Antibody mutations against a bacterial putative zinc ribbon protein

The target is a putative zinc ribbon domain-containing protein from bacteria, possibly one domain of it. The site is a largely hydrophobic patch of helices and flanking loops.

Target: MDFCQSCGMPLENPGDHGTGSDGGIDNDYWCHCLVAGRFTEPDITMEEMIDKVVGYMENHADIPKGQARPMLVTFMPTLKRWKGEGYFPPTLKHKN

Starting antibody Fv: VH: QVQLQESGPGLVKPSETLSLTCTVSGGRVIWNIWSWIRQPPGKGLEWIGYIFLREIINYNPSLRSRVTISVDTSKNQFSLKLSSVTAADTAVYYCARNLLNDDGYASNLDIWGQGTMVTVSS VL: DIQMTQSPSSLSASVGDRVTITCQASQDIDSVVNWYQQKPGKAPKLLIYDVSNLHTGVPSRFSGSGSGTDFTFTISSLQPEDIATYYCQQVTDENSTFGLGTKVDIK

In silico complex, binder last:
């Protein structure tokens, strides 16, 4: 089972995958995170993404109270979107 | 009510690889941190390592060169491999769920399997 | 590297007695200490986490305290079902180390 490299969502079904710039299936991202090679939330920070996913985990996963956020703080930086791999991380390209 | 069950061969020959599996029920192997711990007969506990998903892995430095921990999400399992075993690796092996402390370190072990005895016999 | 010295190695006490077990870390490195109970033939059971917090469902006669290098586990009034071996566990960002255990018996 693979995980979205932006939000950490499990990619369990064939339709869960996002799309690349050519409309082809992307293997790294969830369909609600990447559309046509672009992030649906290009300006979201890693901290804001953690906040969103914590809310989901607390409502839908059998995880002890207070564990979701520390787990995501540990896991989220390992994902491609947040590692800063290669050229510019998406979150750094819109500085004001 | 997460439950953990160890499985694998109870007897392993010296120099071979010890291989154990922990089956998770009542919860999902994703979104949790999983540890292996062992206890030689009549002795104390030794932490082996933990894994979070496939990406975040930490091993006891004394065993790191011989240990591999992995996750199989399709079977809802995680596994231990310990290579090049000797009689010193004879122990009860436990799988357990790790919780994080306030500083974000894998700390306490709140759910344990029943343990499985592995004997290394020459 | 960091070592945990747990004492005593064994003790025998009467029902109702106050029992104290100590763990001493070789260094003060912002460590976290947890305490476990293990009965013969059974897996360990978490009692106290992060020095002083009582795990869910654990009786209030169990407590933990300490700071720096010195940590204490207390049973305020020993009960027959408390016969077990008790382990401390020191945790750092790199490793986890258990004490050698304290066997508690009833006279």
């Amino acid at each position: 089972m693979d995980f979205c490299q932006s939000c950490g969502m499990p990619l369990e079904n064939p339709g869960d995958h996002g799309t690349g710039s050519d409309g082809g299936i992307d293997n790294d991202y969830w369909c609600h995170c990447l559309v046509a090679g672009r992030f649906t939330e290009p300006d979201i920070t890693m901290e804001e993404m953690i906040d969103k996913v914590v809310g989901y985990m607390e409502n839908h996963a059998d995880i002890p109270k207070g564990q979701a956020r520390p787990m995501l703080v540990t896991f989220m930086p390992t994902l491609k979107r947040w590692k800063g791999e290669g050229y510019f991380p998406p979150t750094l390209k819109h500085k004001n | 009510q997460v439950q953990l069950q160890e499985s694998g061969p109870g007897l392993v020959k010296p120099s071979e690889t010890l291989s154990l599996t922990c089956t998770v029920s009542g919860g999902r192997v994703i979104w949790n941190i999983w540890s292996w711990i062992r206890q030689p007969p009549g002795k104390g506990l030794e932490w082996i390592g933990y894994i979070f998903l496939r990406e975040i892995i930490n091993y006891n430095p004394s065993l790191r060169s011989r240990v591999t921990i992995s996750v199989d999400t399709s079977k809802n399992q995680f596994s231990l491999k310990l290579s090049s075993v000797t009689a010193a690796d004879t122990a009860v092996y436990y799988c357990a769920r790790n919780l994080l402390n306030d500083d974000g370190y894998a700390s306490n072990l709140d759910i344990w399997g029943q343990g499985t005895m592995v004997t290394v016999s020459s | 590297d960091i070592q945990m010295t747990q004492s005593p190695s064994s003790l025998s006490a009467s029902v109702g007695d106050r029992v104290t077990i100590t763990c001493q870390a070789s260094q003060d490195i912002d460590s976290v200490v947890n305490w476990y109970q293990q009965k013969p033939g059974k897996a360990p059971k978490l009692l106290i986490y992060d020095v002083s917090n009582l795990h869910t469902g654990v009786p209030s006669r169990f407590s933990g305290s300490g700071s720096g290098t010195d940590f204490t586990f207390t049973i305020s009034s020993l009960q027959p079902e408390d016969i077990a071996t008790y382990y401390c566990q020191q945790v750092t960002d790199e490793n986890s180390t258990f004490g050698l255990g304290t066997k508690v018996d009833i006279k």

All structures and outcomes here are computed, not measured. H: and L: mark the antibody's heavy and light chains, each numbered sequentially, and unprefixed numbered residues are the target's. The parent is the best design so far.

1. H:Ile33 to Phe and H:Leu100 to Ala. The isoleucine, in CDR-H1, grazes Met71, while the leucine, in CDR-H3, lies against Pro70 and Met71 and hydrogen bonds to Gln67 through its backbone. The prediction comes out about level. In a shifted pose, H:Ala100 loses Met71 but keeps the hydrogen bond, and H:Gly104 gains one to Thr74, which may compensate. The parent stays.

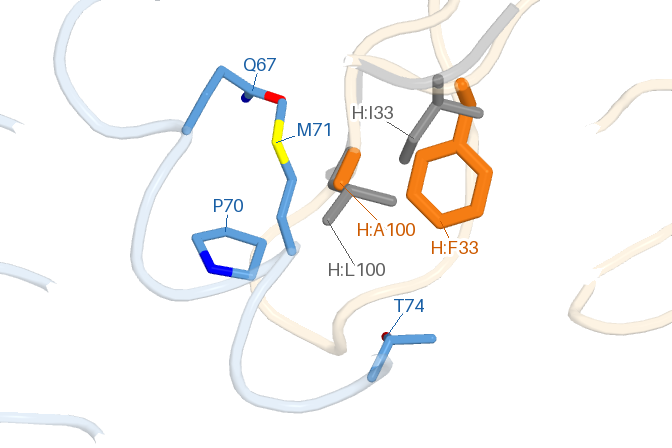
H:Leu100 to Ala and H:Ile33 to Phe near Gln67, Pro70, Met71 and Thr74, with old side chains gray, new ones orange and target residues blue. Only one of the repeated predictions is pictured each time, with dashes for its possible hydrogen bonds; some don't hold up in repeat predictions, and the text doesn't count them.

2. H:Gly26 to Ala, H:Phe52 to Met, H:Ile56 to Asp and H:Leu100 to Ala. The glycine brushes Asp62, and the leucine covers Pro70 and Met71. In CDR-H2, the phenylalanine meets Met71 and Phe75, and the isoleucine Thr74. This variant comes out behind in the prediction, with no reliable pose. Burying aspartate's charge could be costly, but nothing isolates it.

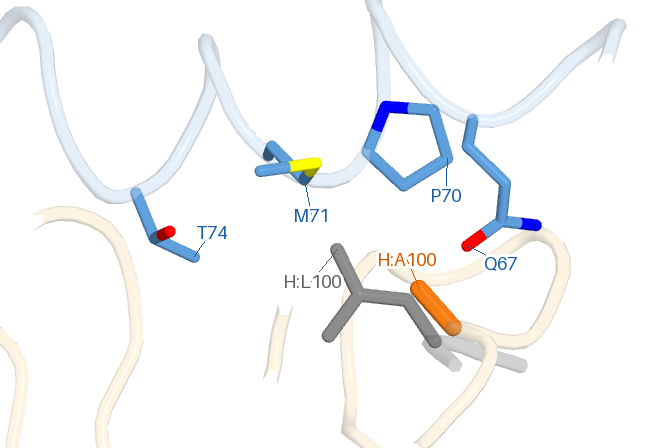
H:Leu100 to Ala beside Gln67, Pro70, Met71 and Thr74.

3. H:Phe52 to Val, H:Leu53 to Tyr, H:Arg54 to Ile and H:Leu100 to Tyr. The first two share Phe75, the arginine pairs with Asp2, and H:Leu100 rests on Pro70 and Met71. The result is roughly a predicted tie, so the parent stays. The pose moves and H:Val52 only skims Met71, but H:Tyr53 hydrogen bonds to the Gly8 backbone and H:Ile54 meets Phe3, perhaps offsetting the losses.

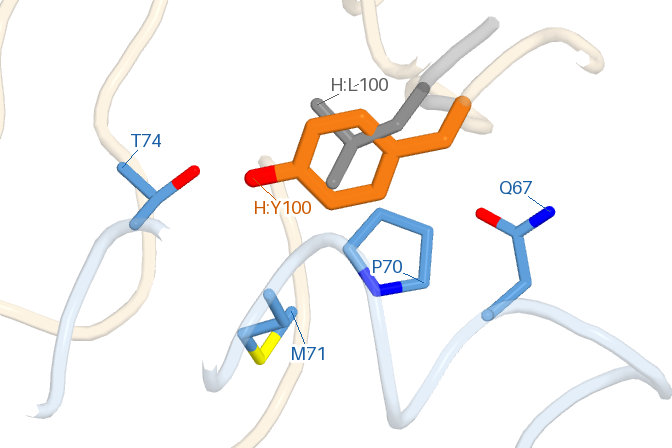
H:Leu100 to Tyr among Gln67, Pro70, Met71 and Thr74.

4. H:Arg28 to His, H:Trp31 to Leu, H:Arg54 to His and H:Leu99 to Gln. The arginines form salt bridges with Glu12 and Asp2. The tryptophan spans Gly8, Met57, Ile63, Leu72 and Phe75, and the leucine contacts Pro64 and Gln67. The prediction puts this far behind, without a dependable pose. Losing the broad indole ring is one plausible cause among several.

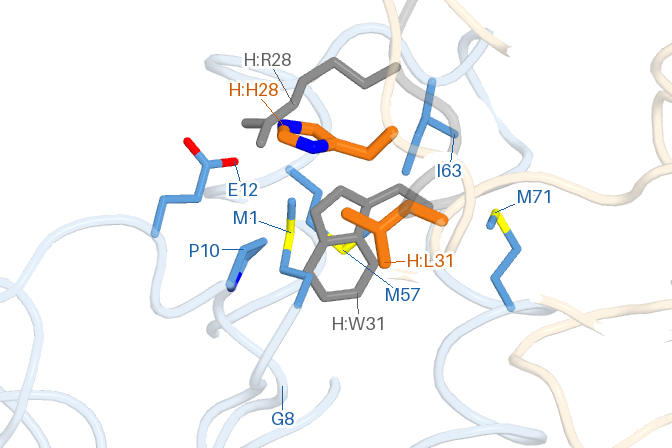
H:Trp31 to Leu and H:Arg28 to His, with Gly8, Pro10, Glu12, Met57 and Ile63 nearby.

5. H:Phe52 to Trp and H:Leu99 to His. The old side chains sit against Met71 and Phe75, and Pro64 and Gln67, respectively. The pair comes out far behind in the prediction. No trustworthy pose shows why, though tryptophan may crowd the helix, or histidine may be too polar beside Pro64.

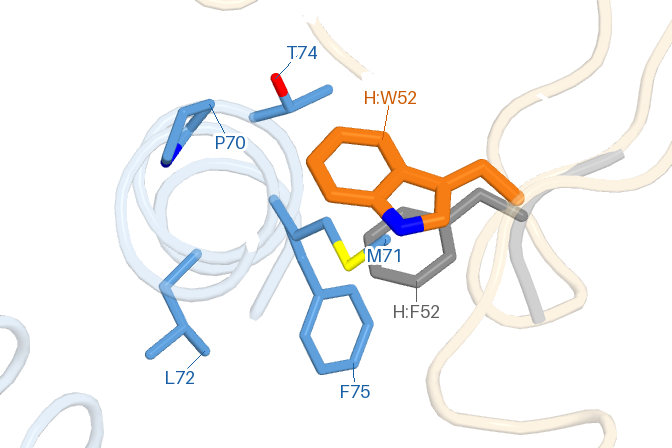
H:Phe52 to Trp, overlaid on the parent's pose near Met71, Thr74 and Phe75.

6. H:Arg28 to Lys, H:Phe52 to Leu, H:Ile56 to Leu and H:Arg97 to Tyr. In order, the originals contact Glu12, the Met71/Phe75 pair, Thr74 and Pro64. In the prediction, the variant lands far behind. Although three swaps keep their chemical class, the model finds no convincing pose, and the cause stays unclear.

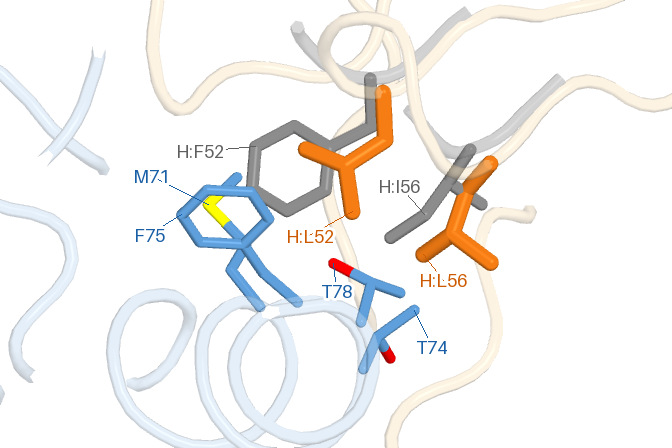
H:Ile56 to Leu and H:Phe52 to Leu, overlaid on the parent's pose by Met71, Thr74, Phe75 and Thr78.

7. H:Arg28 to Lys, H:Leu53 to Met, H:Arg54 to Glu and H:Glu55 to Arg. The arginines pair with Glu12 and Asp2, the leucine touches Phe3 and Phe75, and the glutamate grazes Phe75. This set comes out ahead in the prediction and becomes the parent. Both salt bridges disappear, while H:Met53 keeps both phenylalanines. H:Arg55 lies along Phe75 and hydrogen bonds to Gln5 and the Thr78 backbone. Its long chain and polar tip probably help, though all four mutations share the credit.

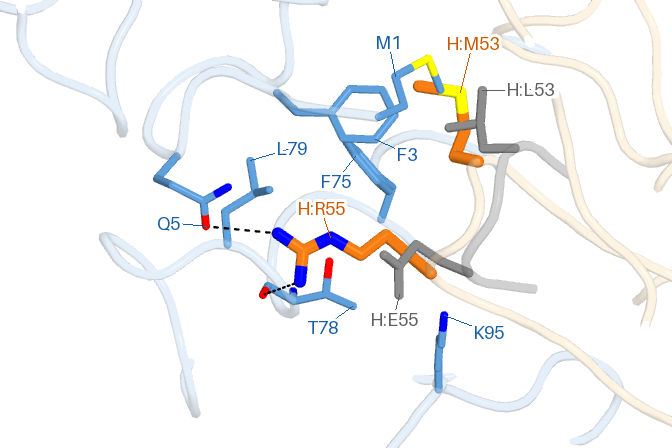
H:Glu55 to Arg and H:Leu53 to Met around Phe3, Gln5, Phe75 and Thr78.

8. H:Trp31 to Tyr, H:Asn32 to Asp, H:Phe52 to Gly and H:Leu100 to Tyr. The tryptophan covers Gly8, Met57, Leu72 and Phe75, and the asparagine skims Pro64 and Met71. The other two share Met71. The variant falls far behind in the prediction and has no reliable pose. Shrinking one aromatic and removing another probably strips too much hydrophobic surface.

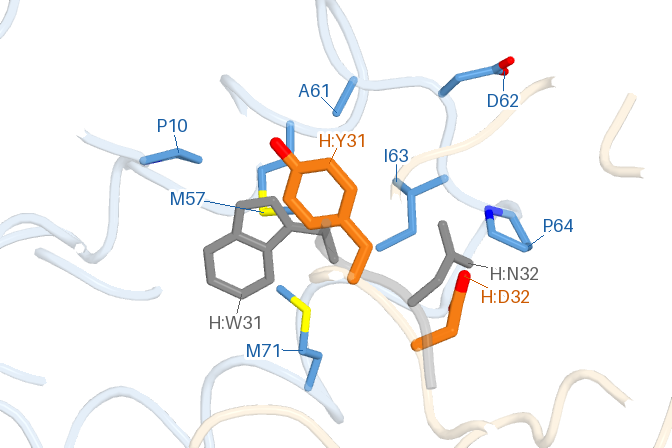
H:Trp31 to Tyr and H:Asn32 to Asp near Met57, Ile63, Pro64 and Met71.

9. H:Ile30 to Leu, H:Phe52 to Leu, H:Asn98 to Leu and H:Asn101 to Thr. The isoleucine touches Pro10, the phenylalanine Met71 and Phe75, and neither asparagine holds a steady contact. The prediction places this ahead, making it the parent. H:Leu30 adds Phe3, H:Leu52 retains both partners, and H:Trp31 gains Met71. Better hydrophobic fit seems likely, and H:Leu52, also present in trial 6, is evidently acceptable in this setting.

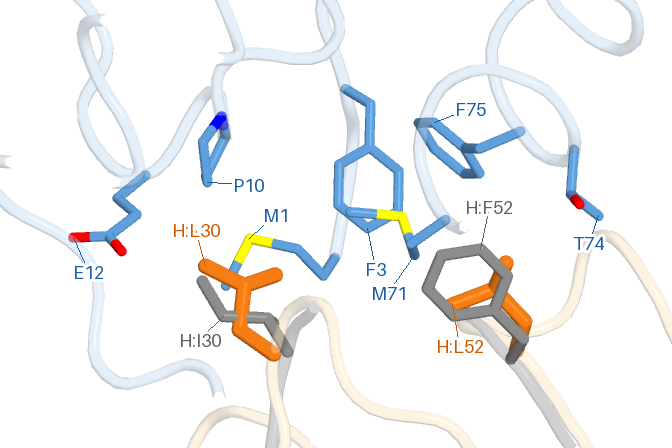
H:Phe52 to Leu and H:Ile30 to Leu beside Phe3, Pro10, Met71 and Phe75.

10. H:Leu52 to Ala, H:Arg55 to Ser, L:Ser31 to Ile and L:Asp93 to Ser. Both heavy-chain residues contact Phe75, with the arginine also bonding to Gln5. L:Ser31 has no steady partner, and L:Asp93 brushes Pro90 through His94. The combination comes out behind in the prediction. H:Ala52 reaches only Met71 and H:Ser55 just grazes Phe75, so leaving that ring uncovered may be the cost.

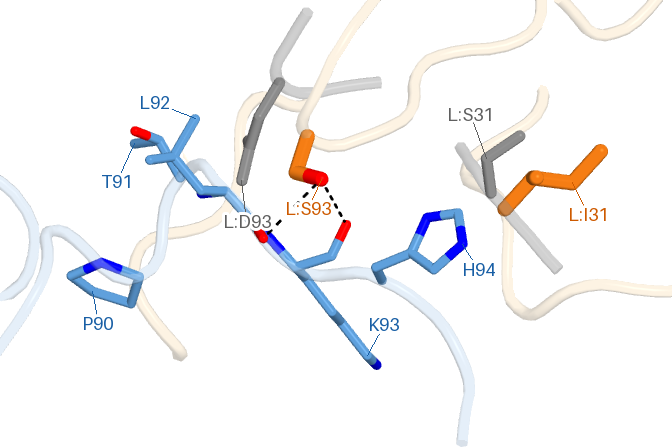
L:Asp93 to Ser and L:Ser31 to Ile, with the target's Pro90 through His94.

11. H:Trp31 to Leu, H:Ile56 to Pro, H:Asp102 to Ser and H:Gly104 to His. The tryptophan contacts Gly8, Met57, Met71 and Phe75, the isoleucine Thr74 and Thr78, and the last two skim Pro70. Here the prediction leaves the variant behind. The pose shifts, H:Leu31 moves to Asp62 and Ile63, and H:Pro56 loses steady contact. H:His104 picks up Val73, apparently too little to compensate.

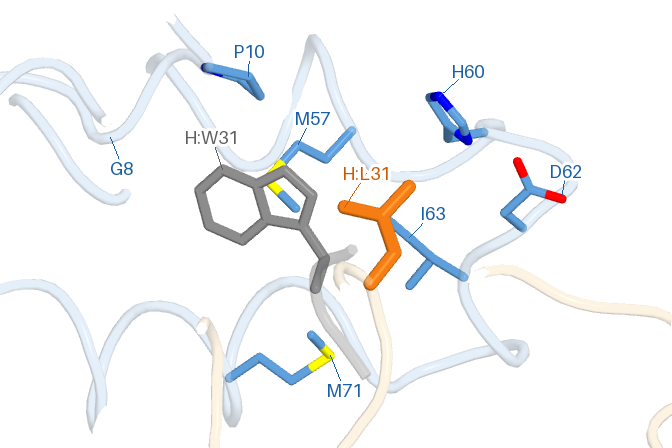
H:Trp31 to Leu near Gly8, Met57, Asp62, Ile63 and Met71.

12. H:Tyr105 to Arg and L:Asp93 to Glu. The tyrosine rests against Pro90, Lys93 and Lys95, and the aspartate brushes the same loop. They come out about even in the prediction, and the parent stays. Neither new residue holds a steady contact, while the shifted pose lets H:Glu54 hydrogen bond to the Met1 backbone. The loop contacts may contribute little.

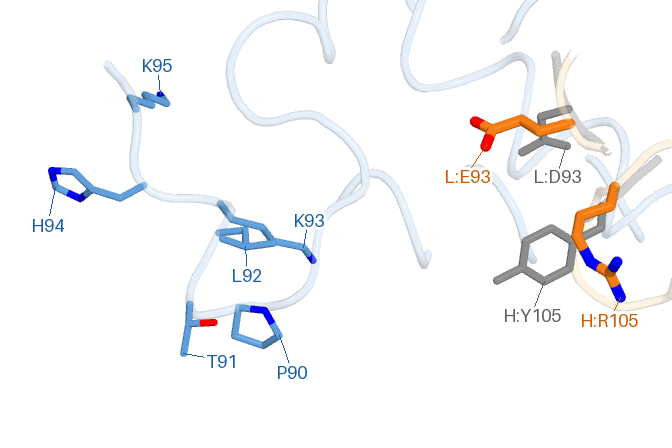
H:Tyr105 to Arg and L:Asp93 to Glu along Pro90 through Lys95.

13. H:Tyr50 to Thr, H:Ile56 to Leu, H:Leu100 to Trp and H:Tyr105 to Arg. The tyrosines contact the C-terminal loop, the isoleucine Thr74 and Thr78, and the leucine Gln67, Pro70, Met71 and Leu92. This one finishes behind in the prediction. H:Trp100 reaches Lys93, but the pose shifts, H:Leu56 disengages, and contacts with Pro10 and Pro64 vanish. Isoleucine's branching may suit the two threonines better.

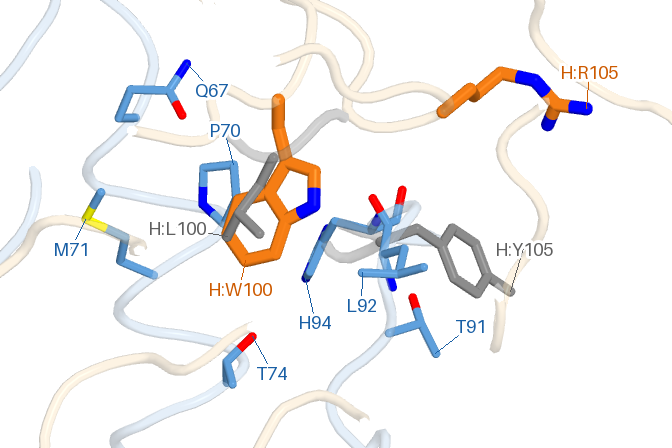
H:Leu100 to Trp and H:Tyr105 to Arg near Gln67, Pro70, Met71 and Leu92.

14. H:Ile56 to Asn and H:Leu99 to His. The isoleucine sits on Thr74 and Thr78, the leucine on Pro64 and Gln67. The prediction has the pair far behind. H:Asn56 hydrogen bonds to the Thr74 backbone and H:His99 to Gln67, but both H:His99 and H:Arg97 lose Pro64. The new bonds probably cannot repay lost packing and the cost of taking polar groups out of water.

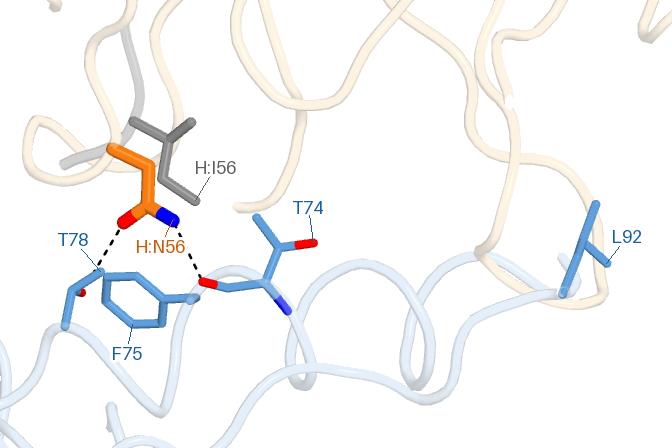
H:Ile56 to Asn beside Thr74, Phe75, Thr78 and Leu92.

15. H:Ile33 to Val and H:Trp34 to Leu. Neither CDR-H1 residue holds a steady target contact. The pair comes out ahead in the prediction and is kept. In a shifted pose, H:Val33 meets Met71, H:Asn32 gains Pro64, and H:Trp31 trades Met71 for Pro10 and Ile63, while H:Leu52 loses Phe75. H:Leu34 still has no steady partner, so the smaller side chains may act by reseating the loop.

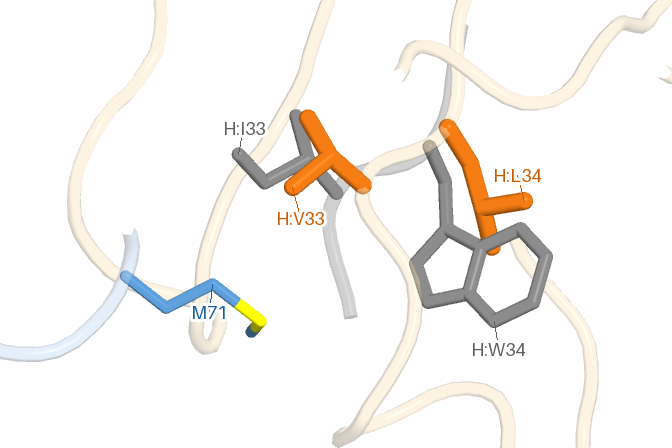
H:Ile33 to Val and H:Trp34 to Leu, with Met71.

The best design combines trials 7, 9 and 15. It comes out far ahead of the start in the prediction, with moderate confidence in its interface.

Final design: VH: QVQLQESGPGLVKPSETLSLTCTVSGGKVLWNVLSWIRQPPGKGLEWIGYILMERIINYNPSLRSRVTISVDTSKNQFSLKLSSVTAADTAVYYCARLLLTDDGYASNLDIWGQGTMVTVSS VL: DIQMTQSPSSLSASVGDRVTITCQASQDIDSVVNWYQQKPGKAPKLLIYDVSNLHTGVPSRFSGSGSGTDFTFTISSLQPEDIATYYCQQVTDENSTFGLGTKVDIK

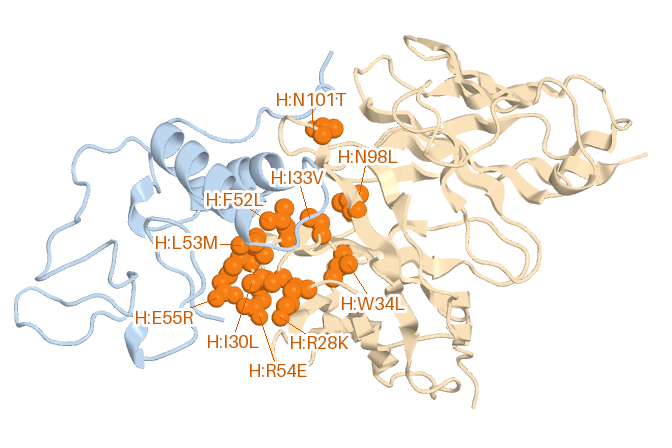
The final complex, target pale blue and binder pale orange, with side chains changed from the start as orange spheres.

The predictions favor hydrophobic coverage of Phe3, Pro10 and the helical surface from Met57 to Thr78. H:Trp31 supplies a broad ring against Pro10, Met57, Asp62 and Ile63, flanked by aliphatic H:Leu30 and small H:Val33. Medium nonpolar side chains suit H:Leu52 on Thr74 and H:Met53 on Phe3, Met71 and Phe75. Long H:Arg55 covers both phenylalanines and, like H:Glu54, bonds to the Met1 backbone in the final model. Branched H:Ile56 fits Thr74, Phe75 and Thr78. In CDR-H3, the predictions favor H:Leu99 against Gln67, while position H:100 bonds to Gln67 through its backbone and accepts more varied side chains.

Avoid shrinking H:Trp31, replacing H:Ile56, making H:Leu99 polar or cutting H:Leu52 to a tiny residue. Every such variant comes out behind in the prediction, although each carries other mutations too. The starting salt bridges to Asp2 and Glu12 appear dispensable, and extra hydrogen bonds look like a poor trade for hydrophobic packing.